Client: What surface of the target does this nanobody cover?

Consultant: A mostly helical patch near the C-terminus of 16S rRNA aminocarboxypropyltransferase from unclassified Thermoplasmatales, where acidic and hydrophobic side chains lie close together. All structures and binding effects here come from computation, not measurement.

Client: Here is the target, possibly one domain of the protein: MLDADDAIQKPRILFAYLGEDDPTKSTMLKLKRFGLAEKTGMKKISQTLSLTPFADVFVTPADSAIILERGISVIDGSWARIEGIRNLRMRFPRKLPLLVPANPVNFGKPGKLSSVEAIAAALYICGFRSSSTLVLSKFNWGMQFLKVNMEPLEEYSSCSSQEDVTKAESLFF

And the starting nanobody, numbered sequentially: QVQLVESGGGLVQAGGSLRLSCAASGSTSLFGSMGWYRQAPGKQRELVAAIKAFIGAEYADSVKGRFTLSRDNAKNTVYLQMNSLKPEDTAVYYCNVRRRKDYWGQGTQVTVSS

Here is the predicted structure of the unmutated complex.
């Protein structure tokens, strides 16, 4: 029998860190320092819902069960190092539809999300809004990400098919 | 309920310029697309220019280089700068805004005399 605290579940957030010359730039290492994300290896990542730009399948609300059961993950590192893993097999690879980043490195450049923005977007789309807000709250630009993307995220969170996501994306992009 | 307030139409000589404006009020939502269509007598309504919330504008071939569309997302307002006007640009111009549903203005007449 689950007690009352076990009835409230938050998705596990995981990442594989491929390295950066300046680790203070990693949004996922920052989340780890706050106890909000777990660093792990690629074997574990492959068994989660994995956010990757190389996936053919958009995140939809239907993915919430996978996220609750297995966790959600991202591979955190430079673009060159991420490109080197393009062909790794993932069990549940997902991509995000277009969104506008608020992080200072890629501000305003659709699709160029930081790792925390990608995680927060997927959590929002899948109905884990408290978790999405919480991870973004650790960044001074984090709440701006939700403000800028409120309408796209609401449209994506109402999608039930891949075609719905494409149509929703085309409303704004 | 969304209301569209159009302005800027009128009569102008060929080679002249006009600036159309359309403000969408009565909605707090960001519209995904804003723009202008036009309809000349006896013709179907055609796209002139449209701009989405987060990417640049698209234009009908007949107006590229002469017309410039811009939008102010905070005010839900779209502007069409029409330069080098030609008699074939004569039409009723309709503001269009879209987020799952199309909303249309009442139209404003643009007449380009030779």
């Amino acid at each position: 029998m689950l007690d009352a605290d076990d009835a409230i579940q938050k998705p596990r957030i995981l990442f594989a860190y491929l390295g950066e010359d300046d680790p203070t730039k990693s949004t996922m290492l920052k989340l780890k320092r706050f106890g909000l994300a777990e660093k792990t290896g690629m074997k574990k990542i492959s068994q989660t819902l994995s956010l990757t730009p190389f996936a053919d399948v958009f995140v939809t609300p239907a993915d919430s069960a996978i996220i609750l059961e297995r966790g959600i993950s991202v591979i955190d590192g430079s673009w060159a190092r991420i490109e080197g893993i393009r062909n790794l097999r993932m069990r549940f690879p997902r991509k995000l539809p277009l969104l506008v980043p608020a992080n200072p490195v890629n501000f305003g450049k659709p699709g160029k999300l930081s790792s925390v923005e990608a995680i927060a977007a997927a959590l929002y789309i899948c109905g884990f809004r408290s978790s999405s807000t919480l991870v973004l709250s650790k960044f001074n630009w984090g709440m701006q990400f939700l403000k800028v993307n409120m309408e796209p995220l609401e449209e994506y969170s109402s999608c039930s098919s891949q075609e719905d996501v494409t149509k929703a994306e085309s409303l704004f992009f | 309920q969304v209301q569209l307030v159009e302005s800027g139409g009128g009569l102008v000589q060929a080679g002249g310029s006009l600036r159309l404006s359309c403000a969408a009020s009565g909605s707090t939502s960001l519209f995904g697309s804003m723009g202008w269509y036009r309809q000349a007598p006896g013709k179907q309504r055609e796209l002139v220019a449209a701009i989405k919330a987060f990417i640049g504008a698209e234009y009908a071939d007949s107006v590229k280089g002469r017309f410039t569309l811009s939008r102010d997302n905070a005010k839900n307002t779209v502007y069409l700068q029409m330069n080098s006007l030609k008699p074939e640009d004569t039409a009723v111009y309709y503001c269009n805004v879209r987020r799952r549903k199309d909303y249309w203005g009442q139209g404003t007449q643009v007449t380009v005399s030779s």

Assess whether L30H damages binding.

Consultant: It does; predicted binding suffers. The binder's Leu30, in CDR1, rests against target Glu151. With histidine no reliable pose emerges, so perhaps a rigid, polar ring fits there less well.

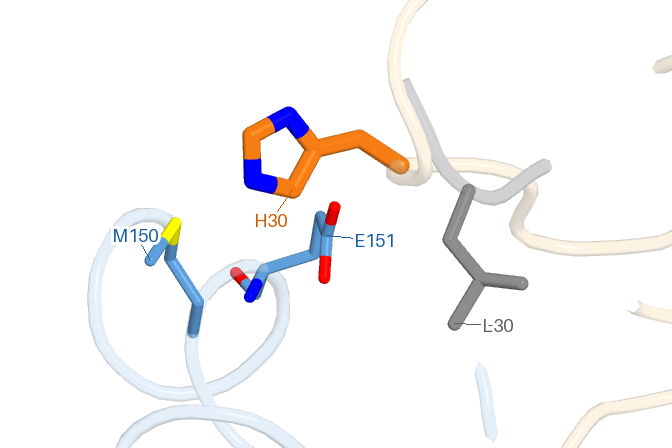
L30H by target Met150 and Glu151, with the old side chain gray, the new one orange and target residues blue. Each close-up shows one of several predicted models, with close polar atoms joined by dashes; the text follows the consensus of the predictions, so the two can differ.

Client: Are L30R, K52H, R99K and R100L together favourable or unfavourable?

Consultant: Strongly unfavourable in the prediction, with no dependable pose. The binder's Lys52, in CDR2, hydrogen-bonds to the backbone of target Ser170, while Arg99 and Arg100, in CDR3, form salt bridges with target Glu155. Disturbing all three may cost too much, though no single edit can be blamed.

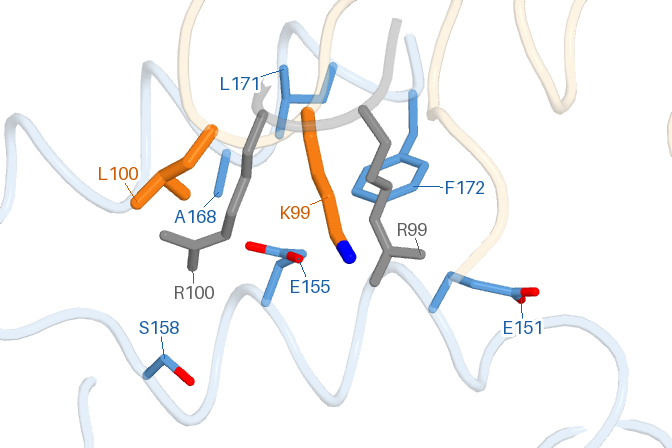
R100L and R99K near target Glu151, Glu155 and Phe172.

Client: Would you expect G32R to destabilise the complex?

Consultant: Yes, it is likely destabilised, and the pose becomes uncertain. Gly32, in the binder's CDR1, only grazes target Leu171 and Phe172. A long, charged side chain probably suits that hydrophobic spot poorly.

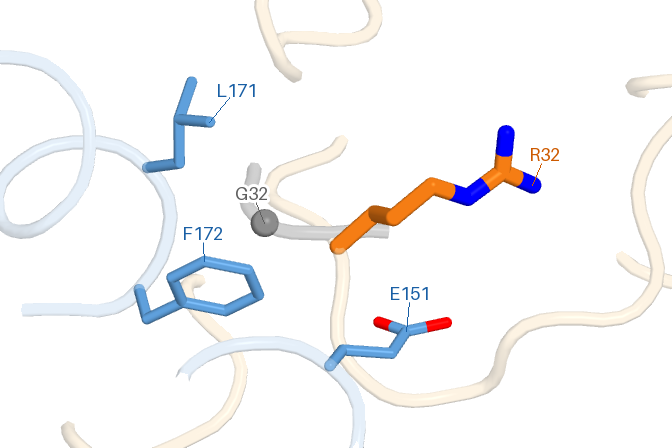
G32R beside target Leu171 and Phe172.

Client: Is L30R with R99Y deleterious?

Consultant: Yes, it is predicted to be. The pair replaces the binder's leucine against target Glu151 and its arginine bridging to Glu155. No trustworthy pose shows whether the new side chains compensate.

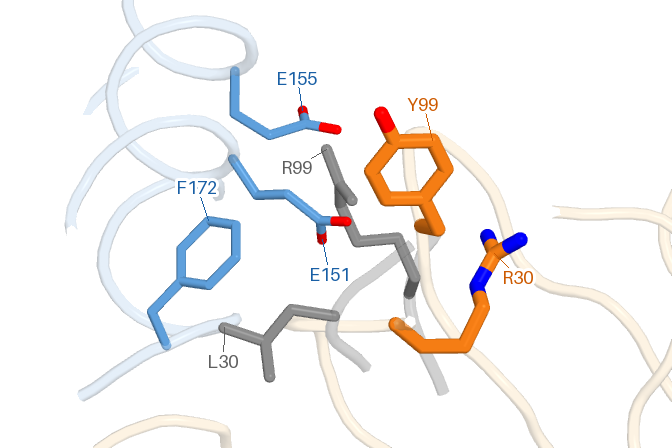
R99Y and L30R near target Glu151, Glu155 and Phe172.

Client: Assess whether K52S damages binding.

Consultant: It does; modelled binding suffers badly, leaving no clear pose. Besides bonding to target Ser170, the binder's lysine lays its long chain against Phe172 and Phe173. Serine is presumably too short for either job.

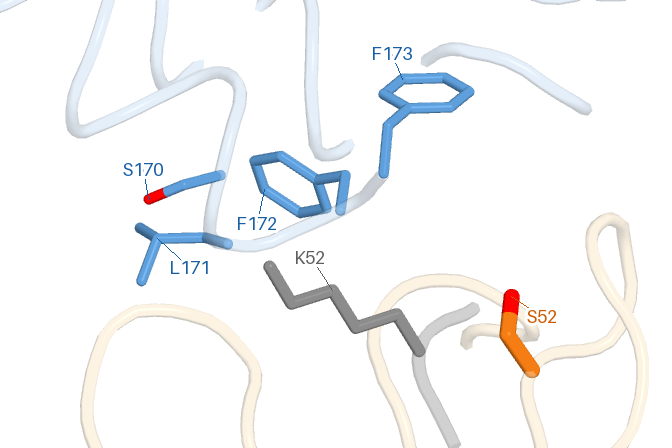
K52S beside target Ser170, Phe172 and Phe173.

Client: Is G32I favourable or unfavourable?

Consultant: Unfavourable, by prediction, with the pose unresolved. Isoleucine matches the hydrophobic character of target Leu171 and Phe172, yet fares worse than glycine, as arginine does. That suggests limited room.

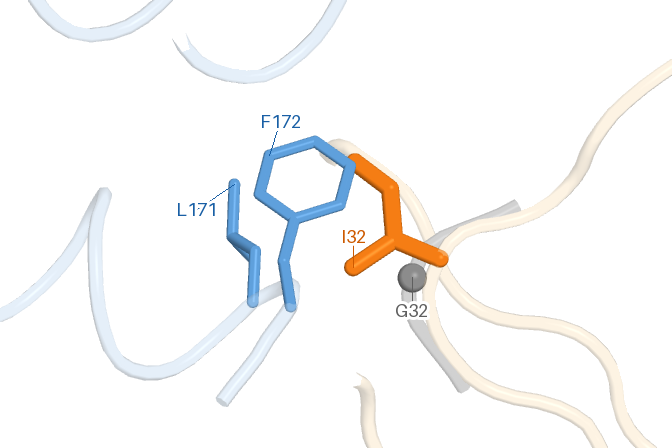
G32I next to target Leu171 and Phe172.

Client: Would you expect S29M, K52R, A53N and I55L to destabilise the complex?

Consultant: Yes, that is likely. The binder's Ser29 brushes target Glu151, Ala53 brushes Phe172, and Ile55 leans on Phe173. Arginine keeps Lys52's charge but may not reproduce its fit. With several edits and no settled pose, the cause stays open.

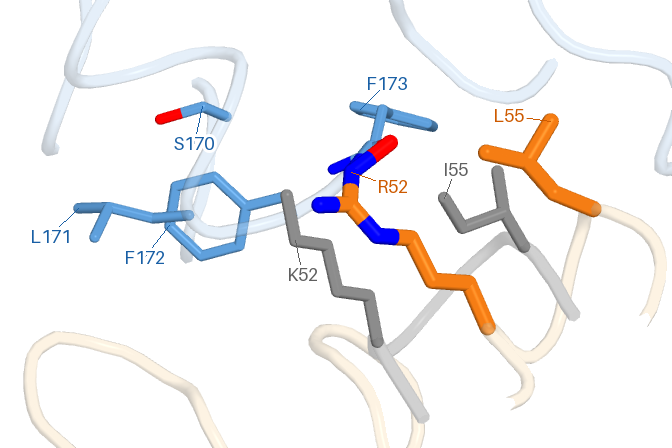
K52R and I55L near target Ser170, Phe172 and Phe173.

Client: Is the combination T28K, A53E, F54V and R99H deleterious?

Consultant: Yes, severely so in the model, which finds no convincing pose. The binder's Thr28 has no lasting contact, but Phe54, in CDR2, nestles among target Val100, Pro152, Phe172 and Phe173. Valine would cover less of that cluster, Glu53 would put charge beside it, and His99 would probably lose the Glu155 salt bridge. Any could contribute.

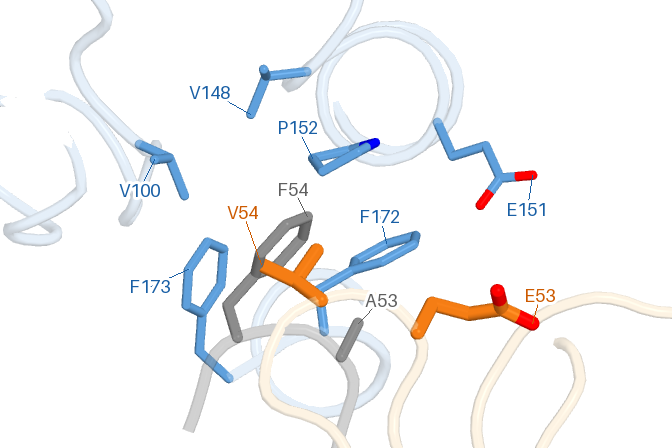
F54V and A53E near target Val100, Pro152, Phe172 and Phe173.

Client: Assess whether L30R, S33E, A53I and R99Y together damage binding.

Consultant: They don't; predicted binding improves, and this variant becomes the working design. The binder's Arg30 keeps leucine's contact with target Glu151 and adds a salt bridge to it, a hydrogen bond to it from its own backbone, and another to the backbone of Val148. Ile53 presses on target Phe172, which alanine only brushed. Tyr99 trades the Glu155 salt bridge for a hydrogen bond, while Glu33, like the serine before it, hardly reaches Leu171. The binder's Phe54 loses a backbone hydrogen bond with Phe172.

Since L30R and R99Y fare worse as a pair, they appear to need A53I, S33E or both. The contacts point towards the isoleucine, but no variant isolates it.

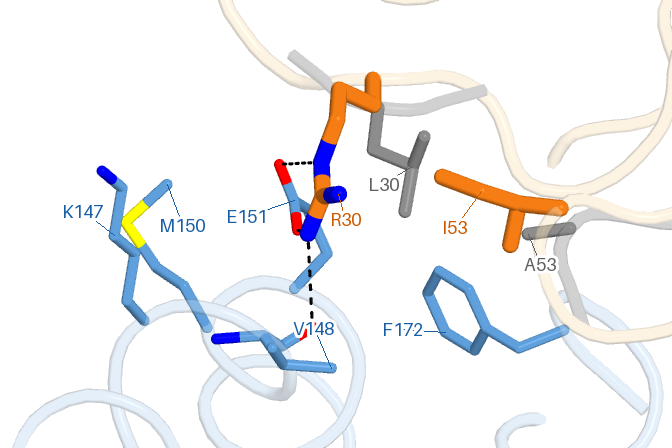
L30R and A53I with target Val148, Glu151 and Phe172.

Client: Is F54N favourable or unfavourable on that design?

Consultant: Highly unfavourable, as computed, and no firm pose remains. A small polar amide presumably cannot replace the binder's aromatic ring among target Val100, Pro152, Phe172 and Phe173.

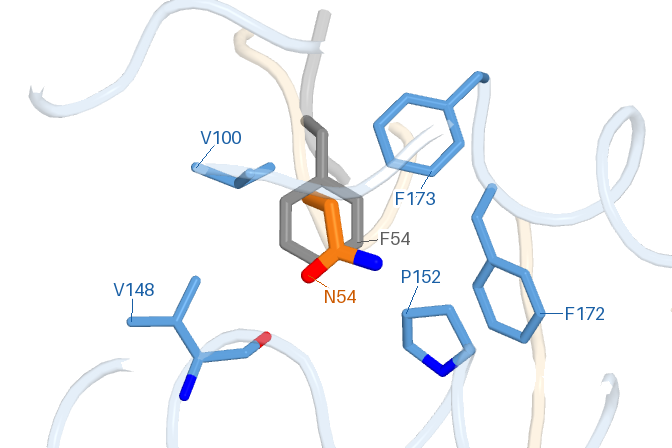
F54N among target Val100, Pro152, Phe172 and Phe173.

Client: Would you expect G32L, F54Y, I55Y and R100T to destabilise the complex?

Consultant: Yes, it is likely much destabilised, and the pose is indeterminate. The first three add bulk to the binder around target Leu171, Phe172 and Phe173, while threonine removes Arg100's salt bridge with Glu155. Crowding and lost charge are both plausible causes.

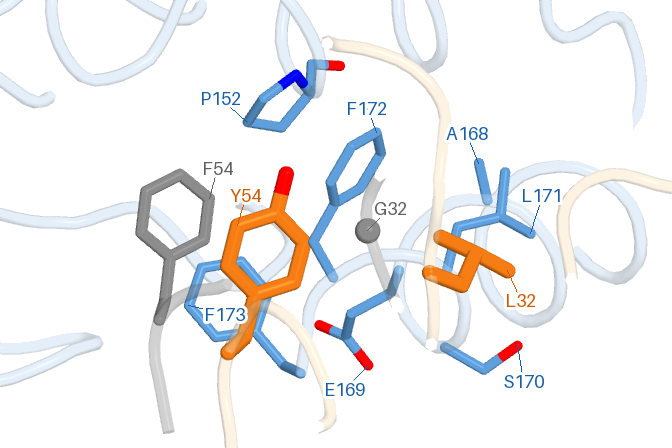
F54Y and G32L near target Leu171, Phe172 and Phe173.

Client: Is the set R30V, G32N, R98F and Y99T deleterious?

Consultant: Yes, the predicted loss is large, with no reliable pose. Valine cannot make Arg30's salt bridge to target Glu151, and threonine may fall short of Glu155. The binder's Gly32 and Arg98 only skim target Leu171, so the effects of replacing them are harder to judge.

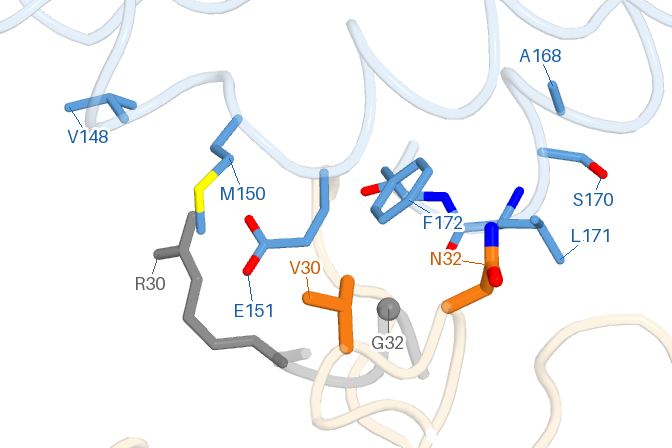
R30V and G32N near target Val148, Glu151, Leu171 and Phe172.

Client: Assess whether G32A damages binding.

Consultant: It doesn't; predicted binding improves greatly, and alanine joins the working design. Its methyl group sits against target Leu171 and Phe172, which glycine scarcely met. The binder's Phe54 now also reaches target Val148, and Tyr99 lies against Glu151 and Phe172, although Lys52 lets go of Phe173. The gap seems to fit a methyl but not the larger side chains, though arginine and isoleucine were judged on the starting design.

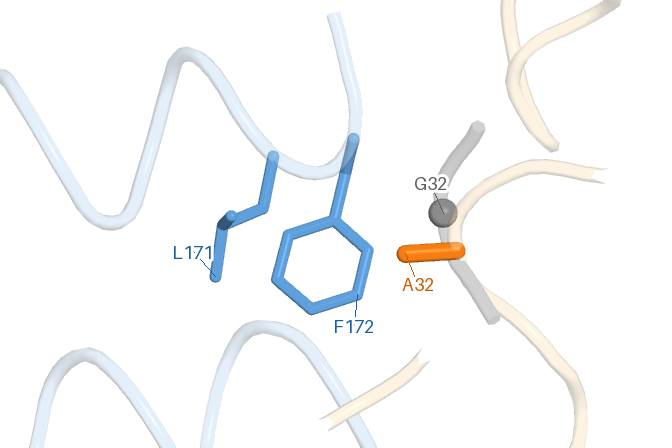
G32A beside target Leu171 and Phe172.

Client: Is F54I with Y99R favourable or unfavourable?

Consultant: Very unfavourable, according to the prediction. Ile54 keeps target Pro152, Phe172 and Phe173 but misses Val100 and Val148, and lacks the backbone hydrogen bond to Phe172 that Phe54 has recovered in the working design. Arg99 restores the Glu155 salt bridge but gives up tyrosine's contact with Phe172. The binder's Arg30 also loses both hydrogen bonds. A salt bridge apparently cannot repay these combined losses.

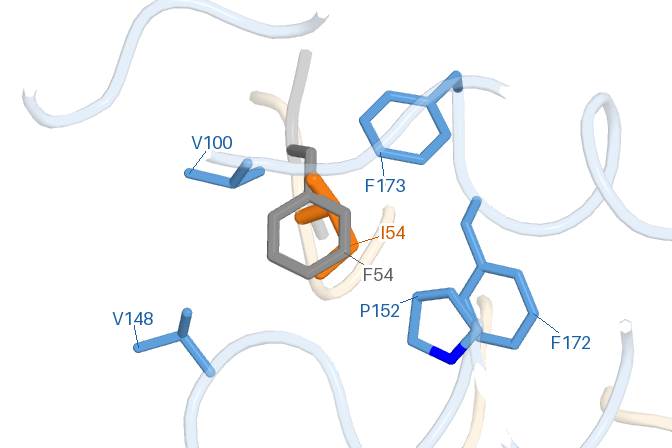
F54I among target Val100, Val148, Pro152, Phe172 and Phe173.

Client: Would you expect S29F and R30I to destabilise the complex?

Consultant: Yes, likely by a wide margin. The binder's Ser29 and Arg30 both engage target Glu151 in the working design, whereas Phe29 finds no consistent partner and Ile30 merely grazes Val148. The pose shifts: the binder's Phe31 moves onto target Val100, Pro152 and Phe172, while Ala32 leaves Leu171 and Phe172, and Lys52 leaves Phe172. The polar links to Glu151 may be what holds CDR1 in register.

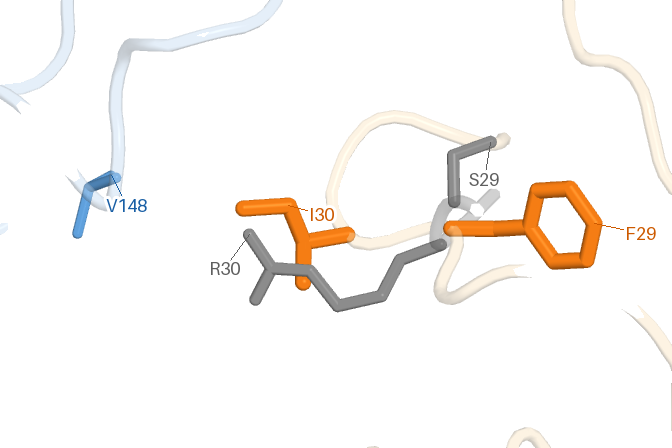
R30I and S29F near target Val148, with the old binder laid onto the new pose.

Client: Is S29H with I55G deleterious?

Consultant: No; it is predicted to be advantageous, and both edits are kept. His29 touches target Glu151 more lightly than serine did, and Gly55 gives up isoleucine's packing on Phe173, just skimming it and Phe172. The binder's Lys52 gains packing against target Ser170. Glycine might let CDR2 settle better, but the contacts don't clearly explain the gain.

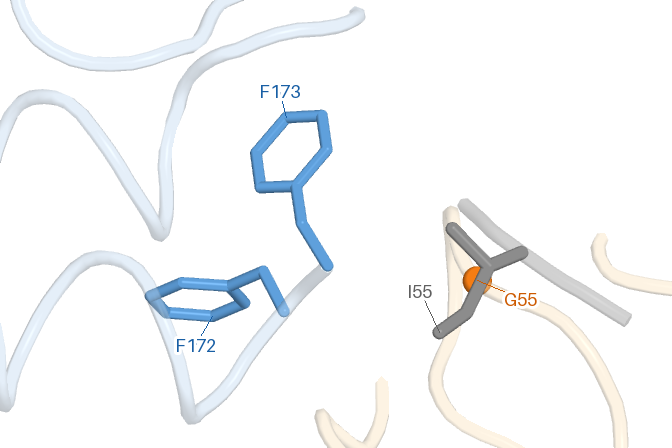
I55G beside target Phe172 and Phe173.

Client: Which design is best overall?

Consultant: That last variant, carrying S29H, L30R, G32A, S33E, A53I, I55G and R99Y. It is predicted to bind far better than the start, with a confidently modelled interface.

Its sequence is: QVQLVESGGGLVQAGGSLRLSCAASGSTHRFAEMGWYRQAPGKQRELVAAIKIFGGAEYADSVKGRFTLSRDNAKNTVYLQMNSLKPEDTAVYYCNVRYRKDYWGQGTQVTVSS

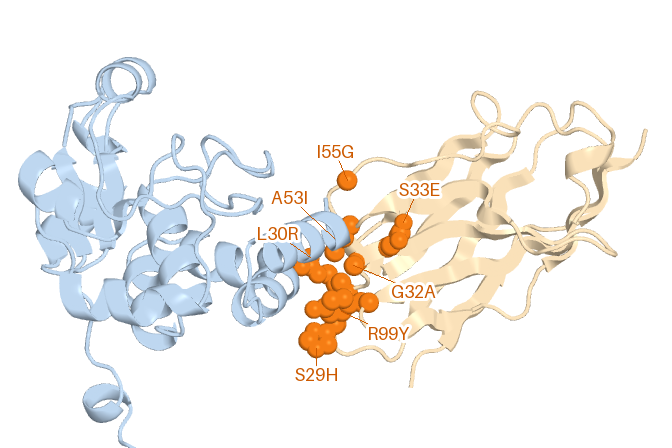
The whole final complex, target pale blue and binder pale orange, with side chains that differ from the start as orange spheres.

Client: So what does this target want from a binder?

Consultant: The predictions favour close packing around target Phe172, flanked by polar partners for Glu151 and Glu155. On the binder, that means phenylalanine at 54 to span the hydrophobic cluster, alanine at 32, and lysine at 52 to reach the target's Ser170 backbone. They also favour a combination of Arg30 for target Glu151 and Val148, hydrophobic Ile53 for Phe172, and Tyr99 for Glu155 and nearby packing, with Arg100 retained for its salt bridge to Glu155.

They argue against bulk at binder position 32, a short side chain at 52, a small polar one at 54, and probably aliphatic replacements for Arg30 or Phe54. Position 55 appears to need no side chain, at least alongside His29.